A nanobody against a Chloracidobacterium anti-sigma factor antagonist

The starting design is a nanobody that lies across a largely helical surface of its target, an anti-sigma factor antagonist from Chloracidobacterium. All structures and binding effects here are computational predictions, and nothing is measured by experiment.

Target sequence: MTITERTKDGIAILELQGSILLGNGDTLLREHVSRLLAQGSRGVVFNLAGVPYVDSSGLGEIVRAMTSIKRAGGRLKLASPSRRLVDILNITKLSSILETYDTEEAAVASFQAAS

Starting nanobody, numbered sequentially along the chain: DVQLQASGGGSVQAGGSLRLSCVASQNIFTFLVLGWYRQVPGSQRERVALIISDLPIYAGSVEGRFTISRDNAKNSIYLQMNNLKPEDSAVYYCRALGSGSYWGQGTQVTVSS

Computed backbone of the complex, before any changes:
């Protein structure tokens, strides 16, 4: 898995490519999130367009990131998630706390309540 | 085919505690999401607490009062409910989600003021 970090309109964007990994691959995502929070970022988007599959480890890391960002007073939003991930979030009733958007642009815009 | 058996419900006064248990007919380590939901008559089931991998997550209304846990060796998940309030009264359902979605039969929790 590779992660590209970007900023748009004051929102930190992590563009993920590949599978959210089993084992030690999860350390990369945690390190990026930890650094963003240490730098003062509080609006964070994960762009999942390059992530076709998420297993239980990957879902756990997304929820861990959401929890960490929320504790720091921020918000995590997901852009371009797979249909399976959207279904899992709806079925589990997690969609109310882990918001998804079809595009990165929509996710970034959502941080501006009246946009 | 997975069967879940929920137990531990009952009647308590406000401020009391209960511990719910849910035993699965097979290894719970294989499931994507394990958790507890609750339902009052006429409403949808609402999320109470989940374990995703090793990470617990709680509904805001129960955070700090409820603790979800699991014991893989006993194929069980638990919900420790402390400082119970009348609004916690509901039927509590355990759930295991993997390739399929499985529900326990429910256990009634009644909290009197």
């Amino acid at each position: 898995m590779t992660i590209t970090e970007r900023t748009k309109d004051g929102i930190a964007i992590l563009e993920l490519q590949g599978s959210i990994l089993l084992g030690n691959g999860d350390t990369l995502l945690r390190e990026h999130v930890s650094r963003l929070l240490a730098q003062g970022s509080r609006g964070v988007v994960f762009n999942l367009a390059g992530v076709p599959y998420v297993d239980s480890s990957g879902l756990g890391e997304i929820v861990r990131a959401m929890t960490s960002i929320k504790r720091a007073g921020g918000r995590l939003k997901l852009a371009s998630p797979s249909r399976r991930l959207v279904d899992i979030l709806n079925i589990t009733k997690l969609s109310s706390i882990l918001e998804t958007y079809d595009t990165e642009e929509a996710a970034v815009a959502s941080f501006q309540a009246a946009s | 085919d997975v069967q879940l058996q929920a137990s531990g419900g009952g009647s308590v006064q406000a401020g009391g505690s209960l511990r719910l248990s849910c035993v699965a007919s097979q290894n719970i380590f294989t499931f994507l999401v394990l958790g507890w939901y609750r339902q009052v008559p006429g409403s949808q089931r609402e999320r109470v607490a989940l374990i995703i991998s090793d990470l617990p997550i709680y509904a805001g209304s129960v955070e700090g009062r409820f603790t979800i846990s699991r014991d893989n060796a006993k194929n069980s998940i638990y919900l420790q409910m402390n400082n119970l309030k009348p609004e916690d009264s509901a039927v509590y359902y355990c759930r295991a989600l993997g390739s399929g979605s499985y529900w326990g039969q429910g256990t009634q929790v009644t909290v009197s003021s």

In CDR1, binder L32 rests against target D55, S56, L59 and I88, and binder V33 against target T92. CDR2 supplies a row of aliphatic side chains: L50 meets target L94, I52 meets target L59 and G60, L55 meets target V63 and R64, and I57 meets target V63 and L94. Among them, binder D54 forms a salt bridge with target R64.

In CDR3, R95 and L97 lie against target I91. Binder R95 and the framework residues Y37 and R47 hydrogen-bond to the backbone of target I91, T92 and K93, respectively. Each candidate edits the running best, which at first is this design.

With L50Y+L55N, the binder is predicted to grip the target far worse. The two leucines cover target L94, V63 and R64, and the variant has no reliable placement from which to read new contacts. One edit adds bulk and the other polarity, but their effects cannot be separated. Neither is kept.

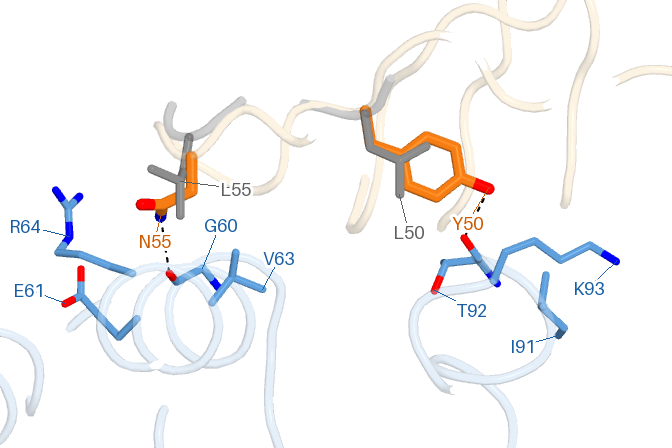
L50Y and L55N near target V63, R64 and T92, with old side chains gray, new ones orange and target residues blue. These views use one predicted model apiece and draw its polar contacts as dashes; a bond that most other predictions lack is treated as absent in the text.

The L50I variant is predicted to bind worse than the running best. Isoleucine still touches target L94, but binder R47 loses its packing against target K93. Isoleucine branches closer to the backbone than leucine, so the site may be sensitive to shape as well as hydrophobicity. Leucine stays.

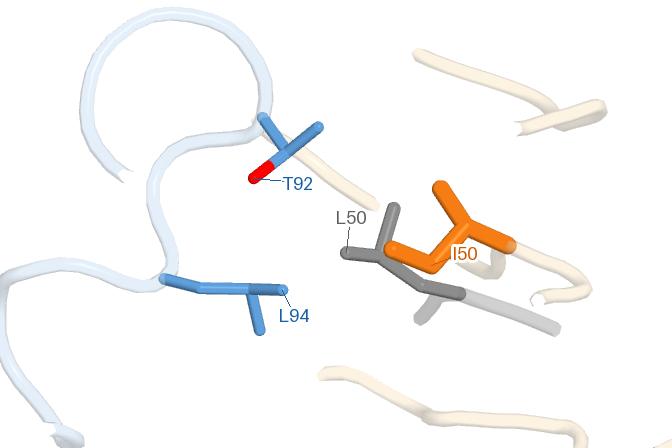
L50I beside target T92 and L94.

What V33N+L50Y+R95V does, in the model, is reduce binding sharply. The original residues touch target T92, L94 and I91, respectively, and the variant cannot be positioned with confidence. Valine cannot supply arginine's side-chain hydrogen bond, though any of the three edits could be responsible. All are dropped.

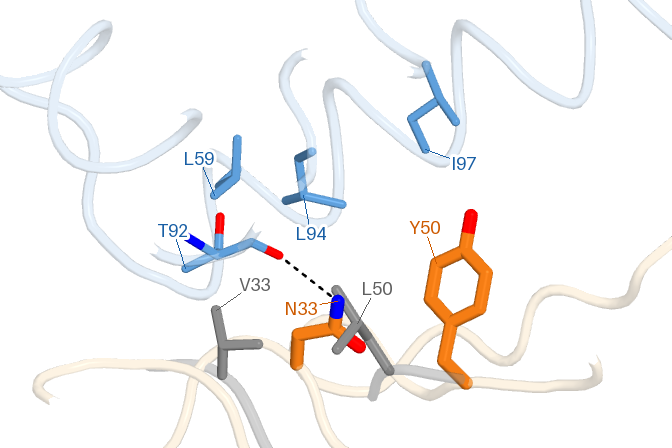
V33N and L50Y among target L59, T92, L94 and I97.

Against the running best, L55Y is predicted to leave binding about the same. Where leucine lies on target V63 and R64, tyrosine lies on target G60, E61 and R64 and hydrogen-bonds to target R30 and E61. Backbone hydrogen bonds also appear from binder L32 and S53 to target S56. The new bonds may only repay the cost of displacing water, and the edit is not adopted.

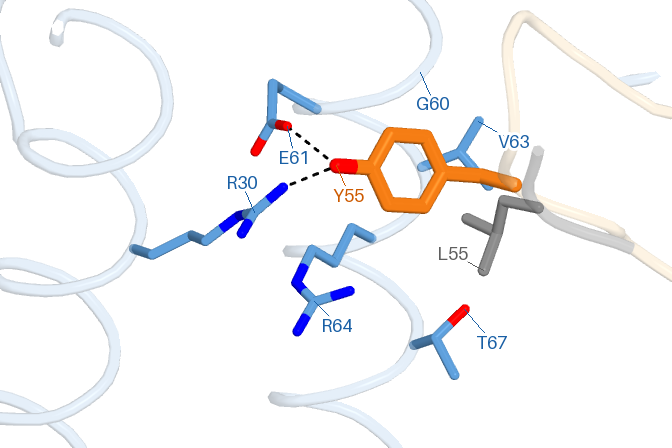
L55Y with target R30, G60, E61, V63 and R64.

Relative to the running best, L97P weakens the predicted association. Leucine touches target I91, while proline's position is uncertain. Its ring shortens the side chain's reach and constrains the backbone, either of which could unsettle CDR3. The edit is discarded.

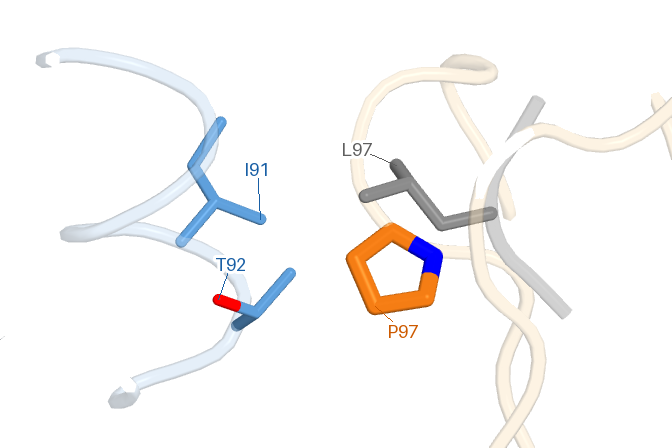
L97P near target I91 and T92.

With V33F+I52V, the modelled grip is much poorer. Binder V33 sits on target T92 and binder I52 on target L59 and G60, and no dependable arrangement emerges after the swap. Crowding at the first site and a gap at the second are both plausible, so retaining hydrophobicity is apparently not enough. The pair is set aside.

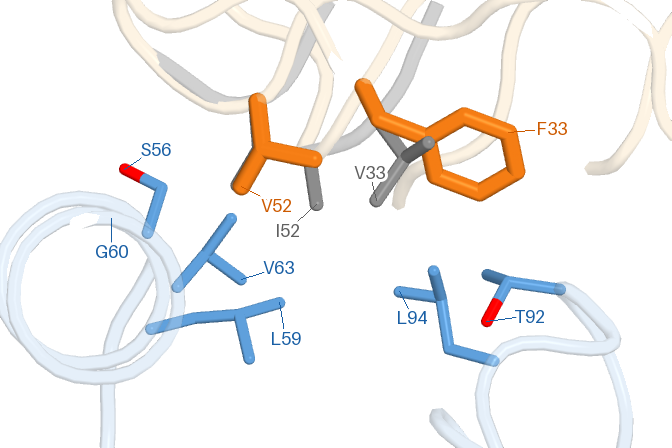
V33F and I52V near target L59, G60, T92 and L94.

Compared with the running best, L32T+L50F is expected to bind far worse. The edits shrink the side chain facing target L59 and I88 and put a ring where leucine meets target L94. The resulting contacts are unresolved. Every candidate so far with an aromatic residue at binder position 50 fares badly, though always alongside other edits. Both leucines remain.

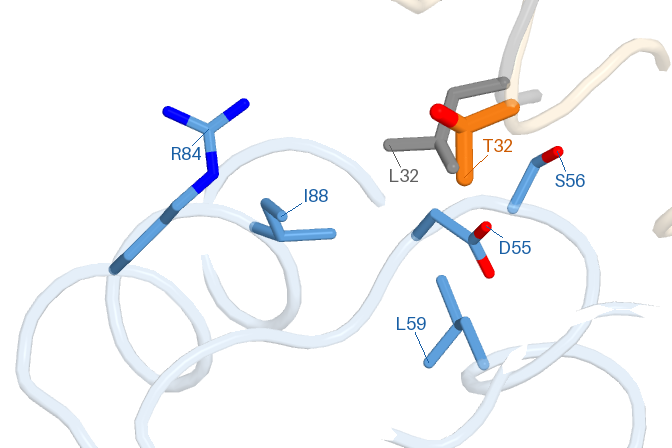
L32T facing target D55, S56, L59 and I88.

The computed effect of I57A+R95K is a large loss of binding. Alanine removes most of the side chain spanning target V63 and L94, whereas lysine preserves the charge next to target I91. That makes alanine the likelier cause on chemical grounds, but there is no trustworthy model of the complex and neither edit is isolated. Neither is carried forward.

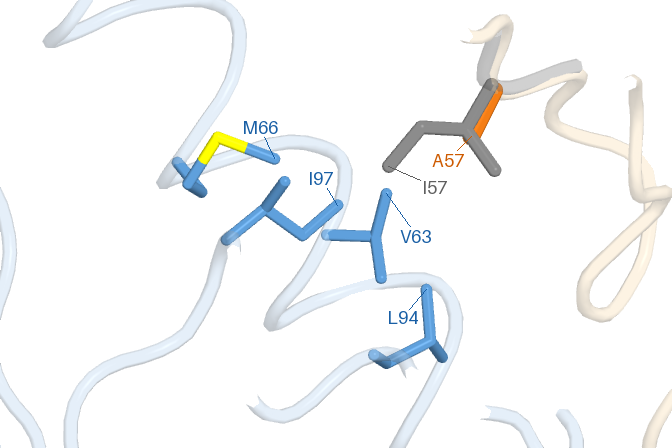
I57A with target V63, M66, L94 and I97.

Against the running best, L32S+D54R is predicted to make a poorer binder. Serine keeps only target S56 from leucine's contacts, giving up D55, L59 and I88. Arginine replaces the salt bridge to target R64 with a glancing touch on target L22, and binder R47 no longer packs against target K93. Lost packing and charge reversal may both contribute, and the starting design stands.

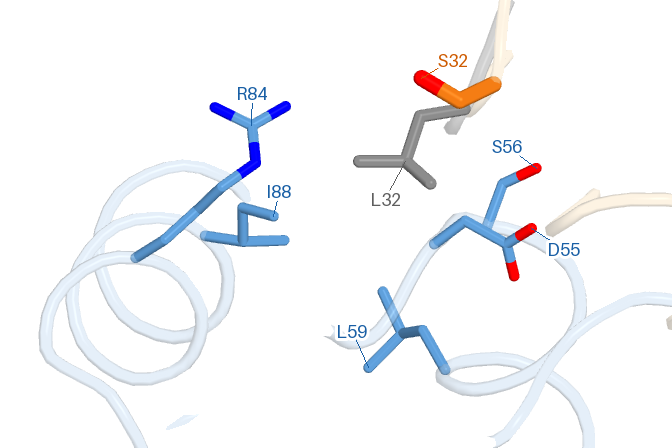
L32S near target D55, S56, L59 and I88.

Relative to the running best, L32G+L55W leaves the predicted association essentially unaltered. Glycine only grazes target S56, while tryptophan retains target V63 and R64 and extends to T67. The broad ring may compensate for the missing leucine, or binder L32 may matter less than its contacts suggest. The pair is not taken up.

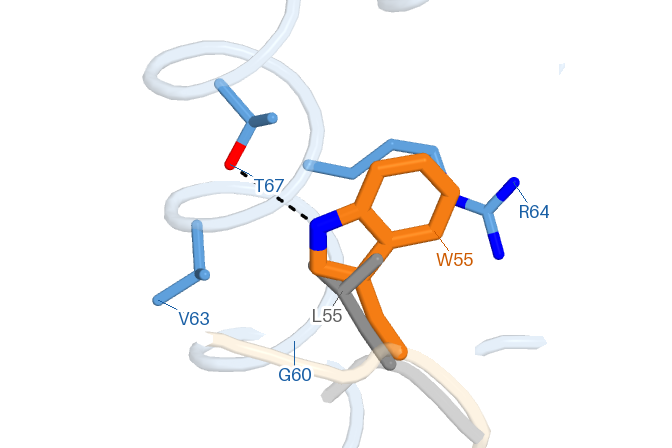
L55W alongside target G60, V63, R64 and T67.

With I57P, the binder is expected to hold the target far less well. Isoleucine bridges target V63 and L94, and the proline variant finds no convincing fit. Proline has less reach and no backbone amide hydrogen, so it may disturb both the packing and the shape of CDR2. Isoleucine stays.

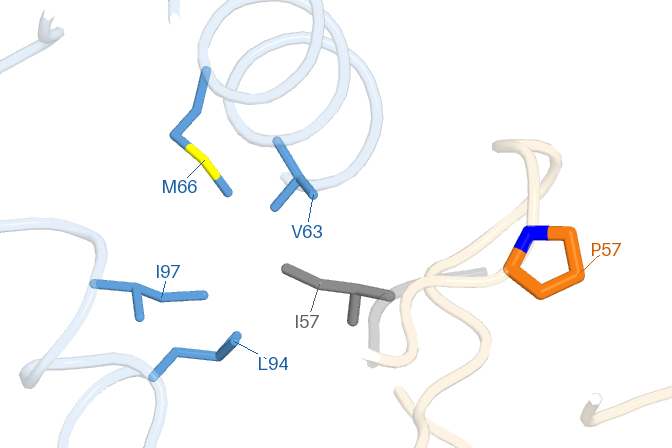
I57P, laid onto the earlier design's pose, near target V63, L94 and I97.

The I52Y variant is computed to bind much worse than the running best. Isoleucine sits against target L59 and G60, and the tyrosine variant's placement is uncertain. A glycine lets a partner approach a helix closely, which may leave little room here for a rigid ring. The edit is dropped.

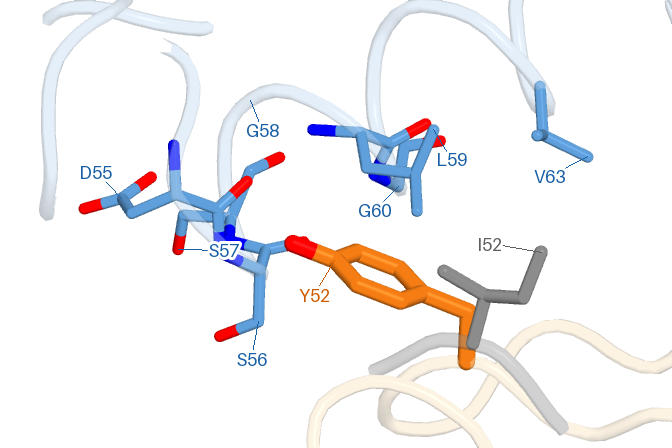
I52Y, laid onto the earlier design's pose, near target S56, L59, G60 and V63.

On its own, L50Y cuts predicted binding severely. Leucine's contact with target L94 gives way to no clearly defined complex. This edit is thus sufficient for a loss like those of the earlier combinations containing it, though their other edits are not thereby cleared. Taken with L50I, it suggests a snug site shaped for leucine, which is retained.

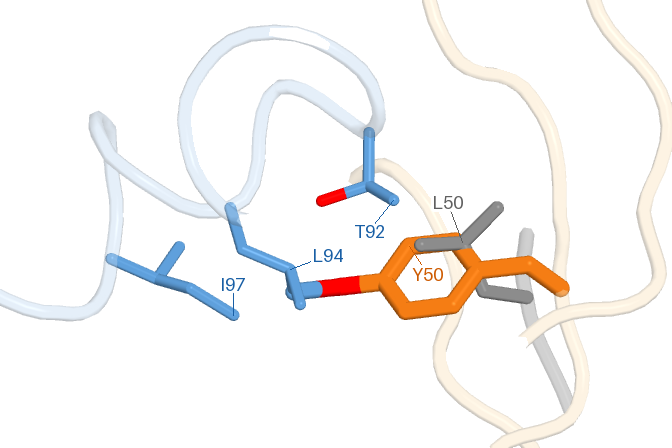
L50Y beside target T92, L94 and I97.

Against the running best, I57T is predicted to give a weaker binder. Threonine keeps the contact with target V63 but loses target L94. It branches like isoleucine yet is shorter and carries a hydroxyl, which probably suits this nonpolar patch less well. The running best is unchanged.

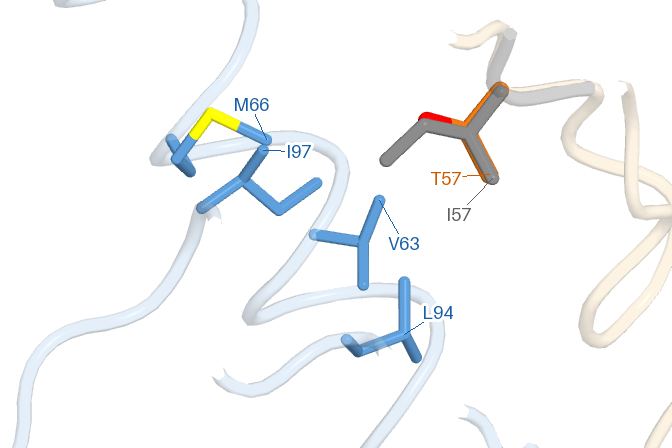
I57T with target V63, M66, L94 and I97.

Relative to the running best, I52M strengthens the predicted association. Methionine keeps target L59 and G60 and also reaches V63, while binder L55 shifts from target V63 and R64 to G60 and E61. Backbone hydrogen bonds now link binder L32 and S53 to target S56, and binder R45 to target K93.

A long, flexible, unbranched chain may follow the helix in a way that isoleucine and tyrosine cannot. The bonds to target S56 also appear with L55Y without any gain, so they are unlikely to be the whole explanation. I52M is carried forward in the new running best.

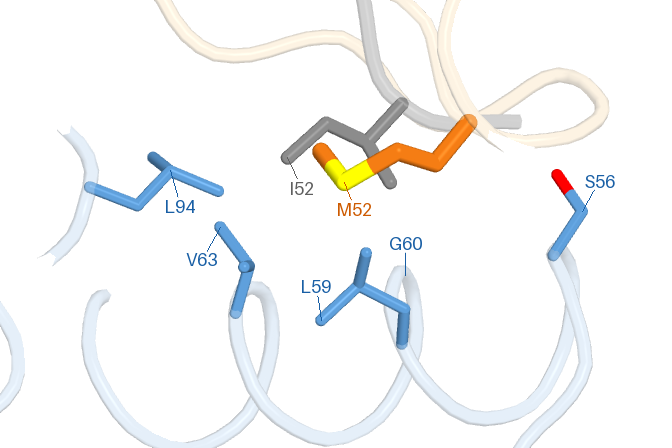
I52M among target S56, L59, G60, V63 and L94.

With R95K+L97V, the modelled grip improves. Lysine keeps the hydrogen bond to the backbone of target I91 without arginine's packing there, and valine touches target T92 as well as I91. Binder R47 gains a hydrogen bond to target S96 but loses its packing on target L94, and the bond between binder R45 and target K93 disappears.

The smaller side chains may let CDR3 settle more comfortably, though neither can be credited alone. Lysine's presence here also points toward alanine as the trouble in I57A+R95K. Both edits join I52M in the running best.

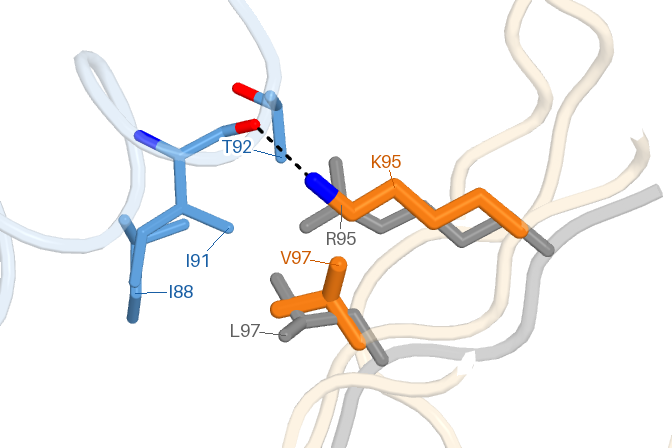
R95K and L97V near target I88, I91 and T92.

The L55K+V97N variant is predicted to bind far worse than the running best. Binder L55 lies on target G60 and E61 and binder V97 on target I91 and T92, but their replacements cannot be reliably located. Lysine brings positive charge near target R64, although E61 could offset it, and asparagine offers an amide in place of nonpolar packing. Either may be costly, and both are discarded.

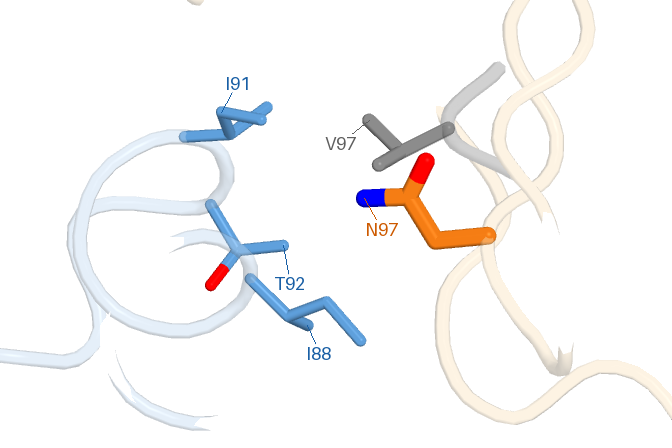
V97N near target I88, I91 and T92.

What F31L+L50T+S101F does to computed binding is reduce it greatly. Binder F31 and S101 only brush target S56 and I91, respectively, whereas binder L50 sits on target L94. No credible geometry emerges for the variant. Earlier results make the threonine a natural suspect, but the other edits may share the blame. None is kept.

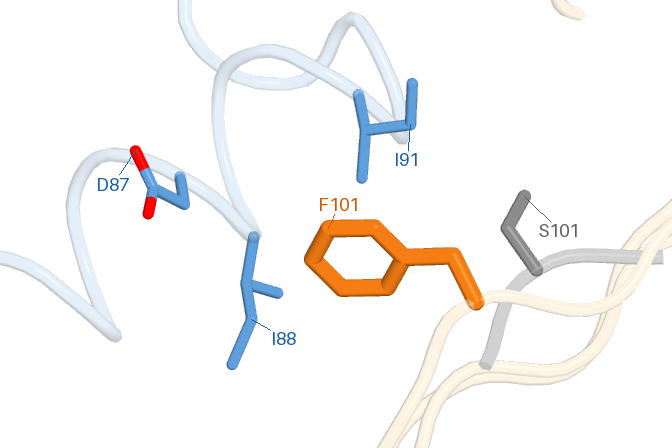
S101F near target D87, I88 and I91.

Against the running best, L55Y+I57L+S99L is predicted to make a better binder. Tyrosine covers target G60, V63 and R64, where leucine touches G60 and E61. Binder L57 keeps isoleucine's contact with target V63, and binder L99 just reaches target R84, where serine has no lasting contact.

Since L55Y alone is neutral in the starting design, the gain may depend on the neighbouring M52 or on the accompanying edits, and the contacts do not settle which. All three are carried forward.

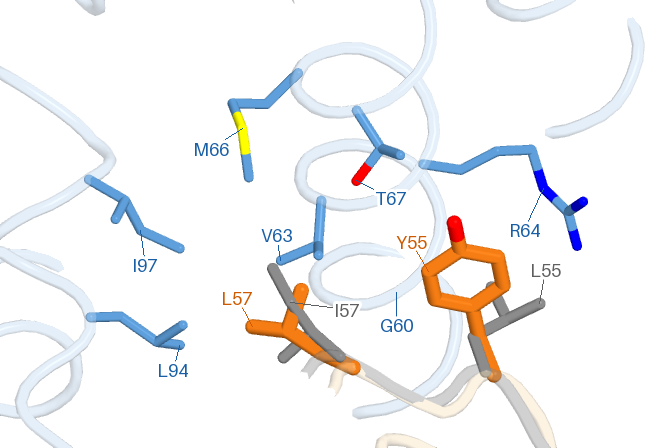
L55Y and I57L near target G60, V63, R64 and L94.

This last candidate is the overall best, carrying I52M+L55Y+I57L+R95K+L97V+S99L. It is predicted to bind far better than the starting design, and its interface is modelled with confidence. Binder S53 now hydrogen-bonds to target S56 and S57, and framework E63 forms a salt bridge with target R71, while the original bridge from binder D54 is no longer evident.

Final nanobody: DVQLQASGGGSVQAGGSLRLSCVASQNIFTFLVLGWYRQVPGSQRERVALIMSDYPLYAGSVEGRFTISRDNAKNSIYLQMNNLKPEDSAVYYCKAVGLGSYWGQGTQVTVSS

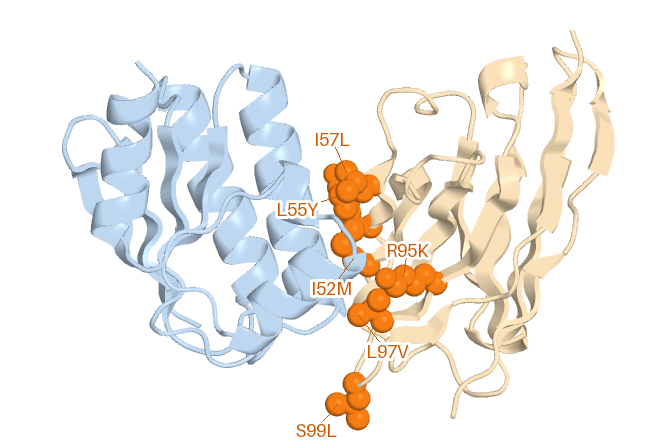
The whole final complex, with the target pale blue, the binder pale orange and side chains that differ from the start shown as orange spheres.

The predictions favor closely fitted nonpolar side chains over target L59, G60, V63 and L94. On the binder, that means leucine at 50, flexible methionine at 52, and leucine or isoleucine at 57. Position 55 has room for an aromatic ring along target V63 and R64, while position 32 keeps its leucine but appears more negotiable. Around target I91 to K93, the favored design pairs compact valines at binder positions 33 and 97 with hydrogen bonds from binder Y37, R47 and K95 to the target's backbone.

The clearest things to avoid in the binder are tyrosine at 50 or 52, isoleucine at 50, threonine at 57, and proline at 57 or 97. Asparagine at 33, 55 or 97, lysine at 55 and arginine at 54 are suspect too, though only from combined edits. Overall, the predictions reward matching the shape of this helical surface more than simply adding bulk or hydrogen bonds.